# Building an Antibody Interface on an Anti-Sigma Factor Antagonist

The target is an anti-sigma factor antagonist from Streptosporangiaceae, and the sequence shown may be only one domain of it. Proteins of this family help bacteria control transcription by binding anti-sigma factors. The binder is an antibody Fv, a heavy and a light variable domain. Every structure and outcome described here was computed; none was measured in a laboratory.

Target sequence: MTSQRQHLPVLAVSATLRDGVSIIHVAGELDLATAPTLRRHLRAATLPSAPPVLIVDVREVSFCDSVGLSELVLALHRSQTGGQRPMLSGQHRSLERPLYRTGLHNAFERHASCDAALRQVGVEAD

Starting design: VH: EVQLQQSGAELVRPGALVKLSCKASGFTVTYVFIHWVKQRPEQGLEWIGWILLFLDNTIYDPRFRGKASITADTSSNTAYLQLSSLTSEDAAVYYCATGLDLINDELDYWGQGTTLTVSA VL: DIQMTQSPSSLFASLGGKVTITCKASQDIFGYLAWFQHKPGKGPRLLIHYANELQPGIPSRFSGSGSGRDYSFSISNLEPEDIATYYCLQTNPYDTFGGGTKLEIK

Computed backbone of the complex, before any changes:
Amino acid sequence: MTSQRQHLPVLAVSATLRDGVSIIHVAGELDLATAPTLRRHLRAATLPSAPPVLIVDVREVSFCDSVGLSELVLALHRSQTGGQRPMLSGQHRSLERPLYRTGLHNAFERHASCDAALRQVGVEAD
Amino acid sequence: EVQLQQSGAELVRPGALVKLSCKASGFTVTYVFIHWVKQRPEQGLEWIGWILLFLDNTIYDPRFRGKASITADTSSNTAYLQLSSLTSEDAAVYYCATGLDLINDELDYWGQGTTLTVSA
Amino acid sequence: DIQMTQSPSSLFASLGGKVTITCKASQDIFGYLAWFQHKPGKGPRLLIHYANELQPGIPSRFSGSGSGRDYSFSISNLEPEDIATYYCLQTNPYDTFGGGTKLEIK
């Protein structure tokens, strides 16, 4: 059995469910090699049975190329057209600039943190 | 190896149209910014615009709207700059450039340049 | 759109000396400014990105500083190979070159 500390994944995606909210935590690198993993999790989070609010938390994304960005954008767009309220949280230097240069920084609701996004929709941290 | 190979020198008449090419190797043009830059000795470097093909998004400096059209083709891995209604002001060296990194697009890779001459 | 004012337009300097070039943006560009060296017959060469971050392989005698709207670029210990035209480029969110500075060494 290999411990997590010895074999850290290039991309880690996990889901947390809160009252009416699905939170998708993304950590690591978003690129051609990891895009299928992100796509799989985000497709599950955008099914018709999914909660009405989707928060994609990118605080721990360390690298993103155009392939990784396209997967994220397409998923957020799918969420929006499917009737969910998608939000992006935790943008920092690794993602803020590509969103800004491409003009996508205005396309989706954005919050500084996952906690700020939760407060916006009335879900308390405690 | 990352390379941007531009088409050869062009000699064109005023009022004509020209299409310059920039073929990429070592990466795919679809997923990166491809920039075009104009260079005249007295006016220096002027940014024309960029294309980001996978989002079907193209942005131009206001001075080049109506003059320049930037396109790209995934199957040939080539970006293009089309210039219309040519005048002597369009005679210049034109460069394509990229940074290969959406996060830190710093234009550290440049083509060799294409000289455009506009003759009466 | 963002305008970039680069000064001076030309410089004469001595070998071993130091020169400073400035760029001022019409609005805050949050450090998204690069410096390029351009020699005839070659494509521009990126020297510095994000105002003060030296590109790999660029000698430490090149430096950059600044924030907000006001940015500076300096070359110390000038060498003959530094004869070139230098440009700033702002990239927030799109691109604007400064007018350039032609450096001549006597």

Residues are numbered sequentially along each chain. The prefixes H: and L: mark the binder's heavy and light chains; residues without a prefix belong to the target.

The site combines helix residues, among them S66, L69, S70, V73, H77, R97, Y100, R101 and T102, with loop residues C64, D65, G103, L104 and H105. It therefore offers a greasy patch around L69 and V73 beside a basic patch at R97 and R101. In the starting model, H:L102 and H:I103 (CDR-H3) sat on the S66 side. H:F33 (CDR-H1) and H:L52, H:F54, H:L55 and H:N57 (CDR-H2) covered the stretch from S70 to L104. H:D105 and L:D95 formed salt bridges with R101, while L:Y32, L:T91 and L:P93 met R97, Y100 and R101. This design was the first baseline.

## 1. H:L102V

The predicted binding change for H:L102V was essentially none, and the baseline stayed as it was. H:L102, in CDR-H3, had packed against S66 and L69; the valine touched only S66. Valine is slightly smaller but just as greasy, which may be why so little changed.

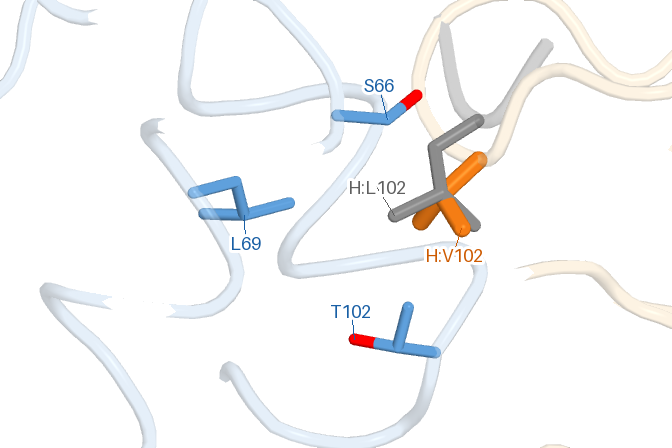
Close-up of H:L102V near target residues S66, L69 and T102, with the old side chain gray, the new one orange and the target's residues blue. Only one of the repeated predictions is pictured each time, with dashes for its possible hydrogen bonds; a bond that most other predictions lack is treated as absent in the text.

## 2. H:Y31F/L:Y32L

Scoring H:Y31F/L:Y32L suggested far poorer binding to the target, so the baseline was kept. H:Y31 (CDR-H1) had only grazed S66, whereas L:Y32 (CDR-L1) had packed against R97. The model could not place this variant with confidence, leaving no new contacts to read. Losing an aromatic ring beside an arginine may have hurt, but the two mutations were not separated.

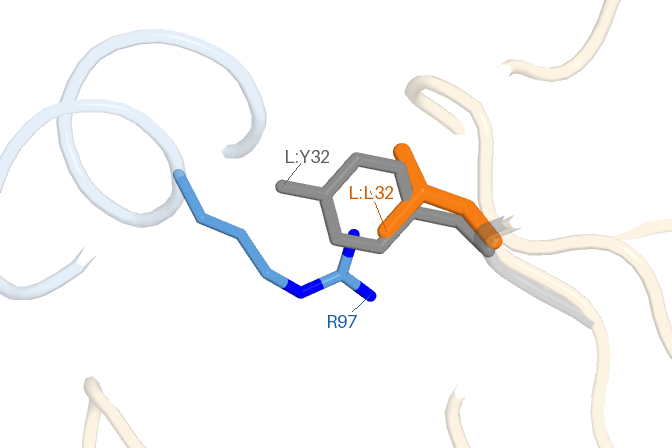
Close-up of L:Y32L near target residue R97.

## 3. L:Y32F/L:T91V

Basically, L:Y32F/L:T91V pushed predicted binding sharply downward, and the baseline was not replaced. L:Y32 had packed on R97. L:T91, in CDR-L3, had hydrogen-bonded to R97 through its side chain, and to R97 and R101 through its backbone. Again the model settled on no reliable pose. Both mutations removed a hydroxyl group, and valine cannot make threonine's side-chain hydrogen bond, a plausible part of the loss.

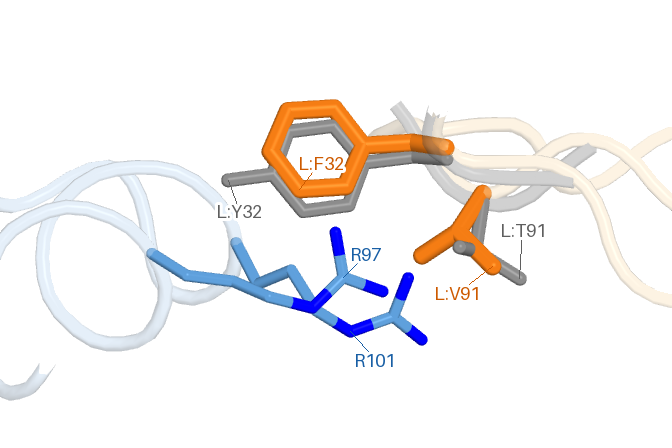
Close-up of L:Y32F and L:T91V near target residues R97 and R101.

## 4. H:N57K

With H:N57K made, recognition of the target was predicted to improve, and this variant became the new baseline. The asparagine, in CDR-H2, had used its side chain to hydrogen-bond to the backbone of T102, and the lysine did the same. The new contacts arose elsewhere: H:Y31 packed on S70 and H:F54 on V73. The contacts at position 57 itself do not explain the gain.

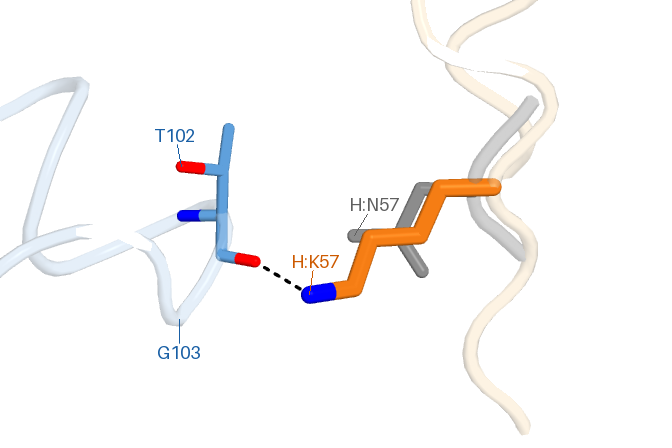
Close-up of H:N57K near target residues T102 and G103.

## 5. H:F33H/L:N92G

The predicted binding change for H:F33H/L:N92G was an increase, and the pair was carried forward. H:F33 (CDR-H1) had packed on T102; the histidine packed on R101 and hydrogen-bonded to its backbone. L:N92 (CDR-L3) had packed on Y100, while the glycine's own backbone hydrogen-bonded to R101. H:E106 also gained a salt bridge with R97, though H:L55 lost T102. Histidine can form a hydrogen bond that phenylalanine cannot, which may have helped, but the credit cannot be divided between the two mutations.

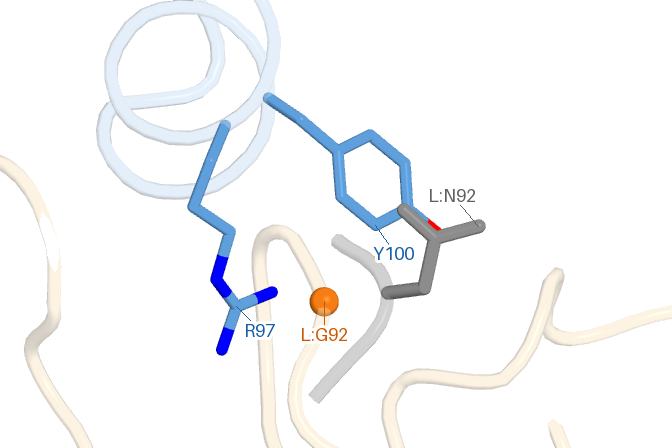
Close-up of L:N92G near target residues R97 and Y100.

## 6. H:L55I/L:P93I

Scoring H:L55I/L:P93I suggested far better binding to the target, and this variant became the baseline. H:L55 (CDR-H2) had packed on V73, L74 and H77. The isoleucine kept V73 and H77, exchanged L74 for L104, and added a backbone hydrogen bond to H77. L:P93 (CDR-L3) had touched only Y100; its isoleucine also reached G103 and H105. The salt bridge from H:E106 to R97 disappeared. Wider nonpolar contact may underlie the gain, with the two mutations' shares unknown.

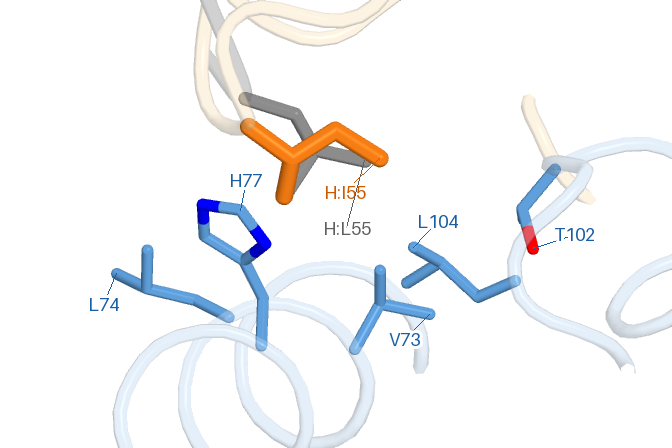
Close-up of H:L55I near target residues V73, L74, H77, T102 and L104.

## 7. H:Y31S/H:I103Y

Basically, H:Y31S/H:I103Y pushed predicted binding downward, so the baseline stood. Position 31 had only the lightest touch on S70 before and after. At position 103, in CDR-H3, isoleucine had packed on D65, S66, L69 and P98. Tyrosine kept all four, added C64 and S94, and hydrogen-bonded to the backbone of C64. The contacts grew in number, so they do not explain the poorer result.

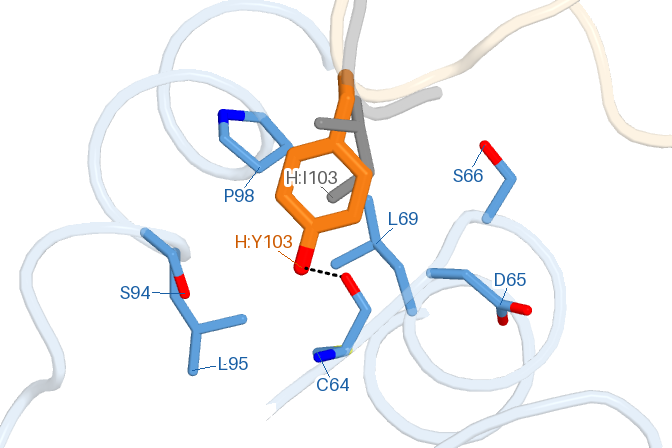
Close-up of H:I103Y near target residues C64, D65, S66, L69, S94, L95 and P98.

## 8. H:L52S/H:L102M

With H:L52S/H:L102M made, recognition of the target was predicted to deteriorate badly, and the baseline was retained. H:L52 (CDR-H2) had packed on T102, but the serine held no lasting contact. H:L102 had packed on S70 and made a backbone hydrogen bond to S66; methionine packed on S66, L69 and T102 without that bond. Serine is too small and polar to replace leucine's greasy surface, a likely contributor, although the mutations came together.

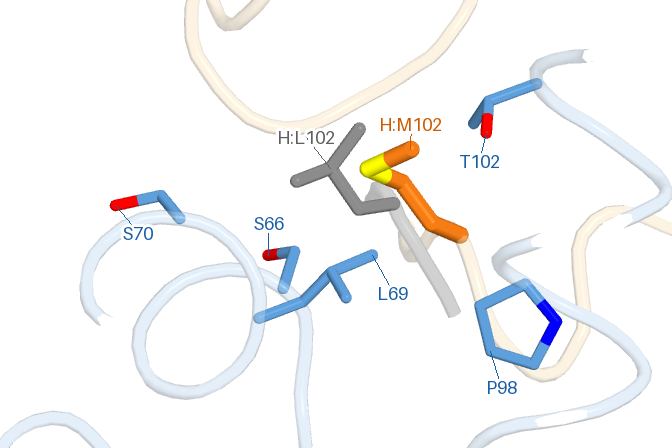
Close-up of H:L102M near target residues S66, L69, S70, P98 and T102.

## 9. L:G92S/L:D95G

The predicted binding change for L:G92S/L:D95G was a decrease, and neither mutation was kept. L:G92 had made a backbone hydrogen bond to R101, but the serine merely brushed Y100 and R101. L:D95, also in CDR-L3, had formed a salt bridge with R101, and glycine left nothing steady there. Removing a negative charge facing an arginine is a reasonable explanation, though the serine may have contributed.

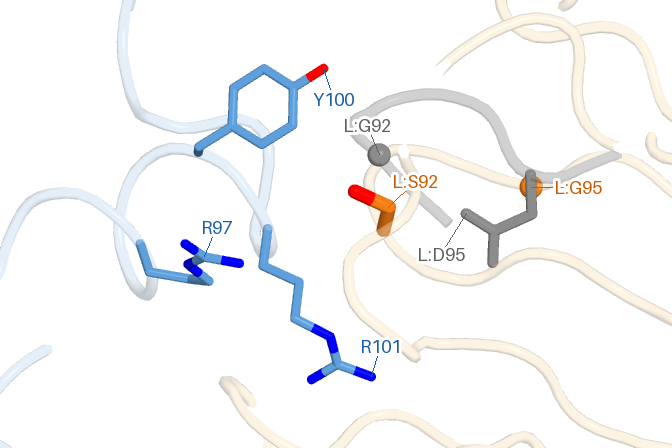
Close-up of L:G92S and L:D95G near target residues R97, Y100 and R101.

## 10. H:L102I

Scoring H:L102I suggested poorer binding to the target, so the baseline held. The leucine had packed on S70 and made a backbone hydrogen bond to S66. The isoleucine packed on L69 and S70, but the hydrogen bond was gone. Since both residues are greasy and equal in size, that missing bond is the likeliest reason in the contacts. The first baseline had shown no such bond when valine was tried here.

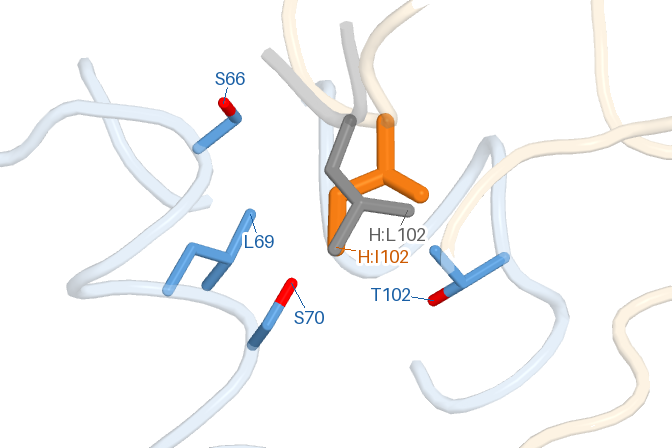
Close-up of H:L102I near target residues S66, L69, S70 and T102.

## 11. H:W50Q/H:K57H

Basically, H:W50Q/H:K57H pushed predicted binding far downward, and the baseline was unchanged. H:W50 (CDR-H2) had packed on T102; glutamine instead hydrogen-bonded to the backbone of R101. H:K57 had packed on G103, and histidine kept that contact while adding a hydrogen bond to G103's backbone. The loss of tryptophan's broad aromatic surface may have outweighed these polar gains, but the pair was not split.

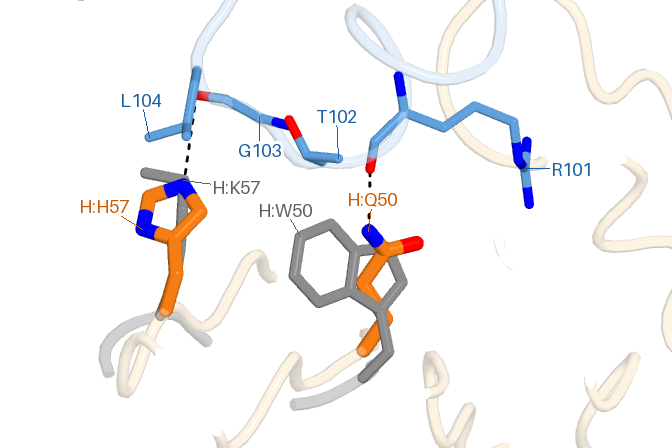
Close-up of H:W50Q and H:K57H near target residues R101, T102, G103 and L104.

## 12. H:F54L

With H:F54L made, recognition of the target was predicted to continue almost unaltered, and the baseline was kept. The phenylalanine, in CDR-H2, had packed on S70, V73 and L74. Leucine held S70 and V73 and gave up only L74. This part of the site may simply need a sizeable greasy side chain, aromatic or not.

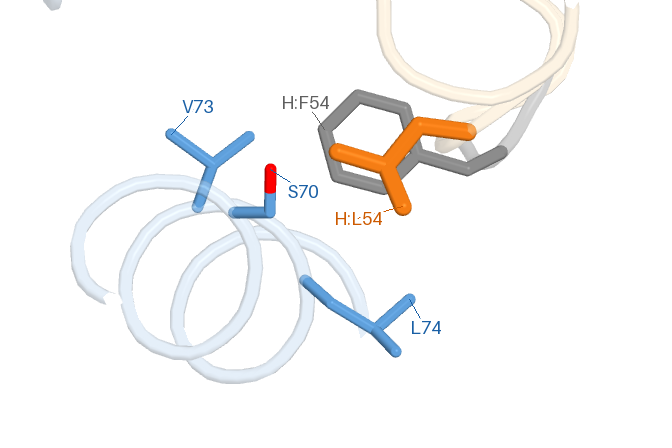
Close-up of H:F54L near target residues S70, V73 and L74.

## 13. H:I103S/L:G92S

The predicted binding change for H:I103S/L:G92S was a decrease, and the baseline remained. H:I103 had packed on D65, S66, L69 and P98; serine replaced this with hydrogen bonds to S66. L:G92 again lost its backbone hydrogen bond to R101 on becoming serine. Giving up greasy contact at position 103 probably cost something, but position 92 changed too.

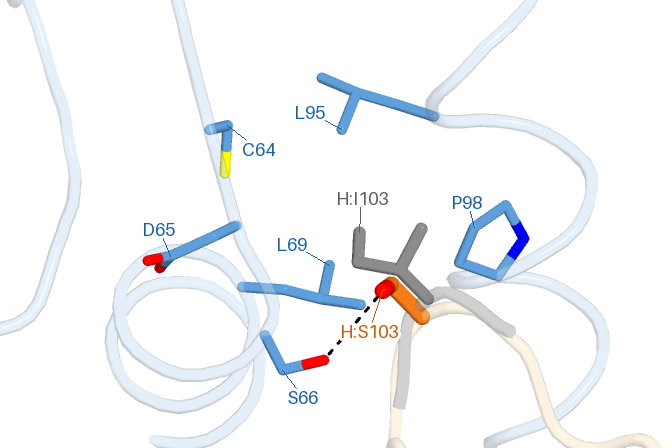
Close-up of H:I103S near target residues C64, D65, S66, L69, L95 and P98.

## 14. H:L107Y/L:T91D

Scoring H:L107Y/L:T91D suggested far poorer binding to the target, so the baseline was not replaced. H:L107 (CDR-H3) had hardly met R101, and the tyrosine had no steady contact. At position 91, aspartate kept the backbone hydrogen bond to R97 and the packing on R101, and formed a salt bridge with R97. Elsewhere, H:I55 lost its bond to H77 and H:K57 its packing on G103. The local contacts look favorable and do not account for the size of the drop.

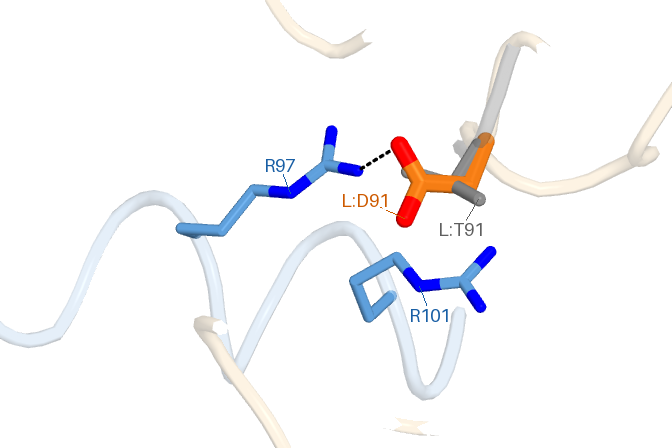
Close-up of L:T91D near target residues R97 and R101.

## 15. H:L102T/L:I93Y

Basically, H:L102T/L:I93Y pushed predicted binding far downward, leaving the baseline in place. H:L102 had met S66 and S70, and L:I93 had packed on Y100, G103 and H105. The model found no pose it could trust, so the replacements' contacts are unknown. Threonine is more polar than leucine and tyrosine much bulkier than isoleucine; either change could have mattered.

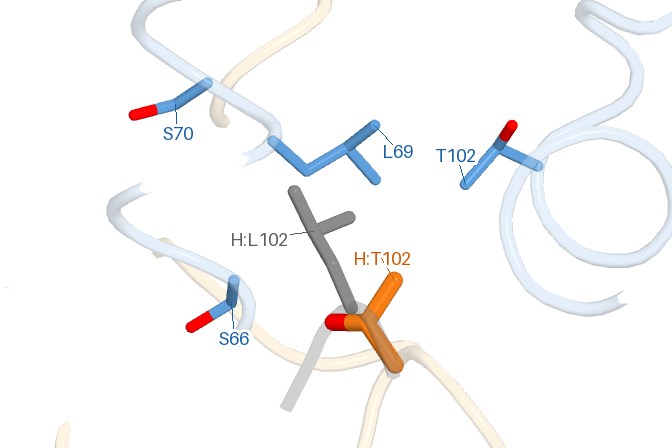
Close-up of H:L102T near target residues S66, L69, S70 and T102.

## 16. H:H35D/L:G92Q

With H:H35D/L:G92Q made, recognition of the target was predicted to deteriorate badly, and the baseline was kept. H:H35 (CDR-H1) had only skimmed R101, and aspartate made no steady contact. L:G92 lost its backbone hydrogen bond to R101, with glutamine only lightly touching R97, Y100 and R101. The whole binder also shifted, and H:H33 let go of R101. With so much moving at once, no single cause can be named.

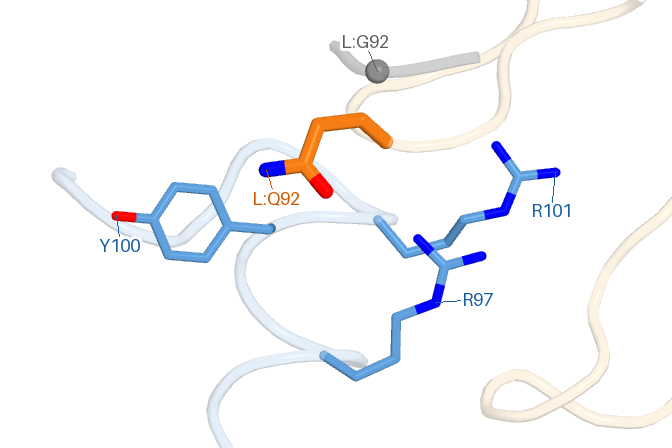
Close-up of L:G92Q near target residues R97, Y100 and R101.

## The overall best design

The best design was the one reached with H:L55I/L:P93I. It also carries H:N57K and H:F33H/L:N92G, and was predicted to bind far better than the starting design.

Final design: VH: EVQLQQSGAELVRPGALVKLSCKASGFTVTYVHIHWVKQRPEQGLEWIGWILLFIDKTIYDPRFRGKASITADTSSNTAYLQLSSLTSEDAAVYYCATGLDLINDELDYWGQGTTLTVSA VL: DIQMTQSPSSLFASLGGKVTITCKASQDIFGYLAWFQHKPGKGPRLLIHYANELQPGIPSRFSGSGSGRDYSFSISNLEPEDIATYYCLQTGIYDTFGGGTKLEIK

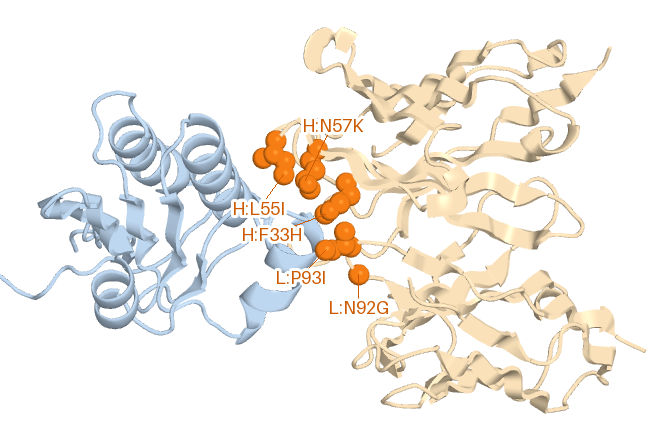
The whole final complex, with the target pale blue, the binder pale orange and the side chains that differ from the start shown as orange spheres.

## What this target wants from a binder

The predictions favor a greasy heavy-chain surface over the S66 to H77 face. Position H:54 accepted phenylalanine or leucine, and isoleucine at H:55 belonged to the strongest gain. At H:102, leucine is the safest choice: isoleucine alone did worse, while valine was neutral only in the earlier baseline. Isoleucine at H:103 outlasted tyrosine and serine, though both were tried with a second mutation. H:W50 and H:L52 are best left as large nonpolar residues on T102, again with some doubt because their replacements had partners.

Around R97 and R101, the predictions favor acidic and hydrogen-bonding partners: aspartate at L:95, threonine at L:91 and tyrosine at L:32. Charge alone is not enough, since the variant with aspartate at L:91 fared far worse despite a new salt bridge. Histidine at H:33 and glycine at L:92 arrived together in an improvement, and every variant that replaced the glycine did worse, always with another mutation present. Isoleucine at L:93 suits the Y100 to H105 edge. Lysine at H:57 has the clearest support of the gains, having been tested alone, although its contacts do not show why.

The predictions advise against small polar residues in the greasy patch, against losing the acid that faces R101, and against judging a mutation by its number of contacts alone.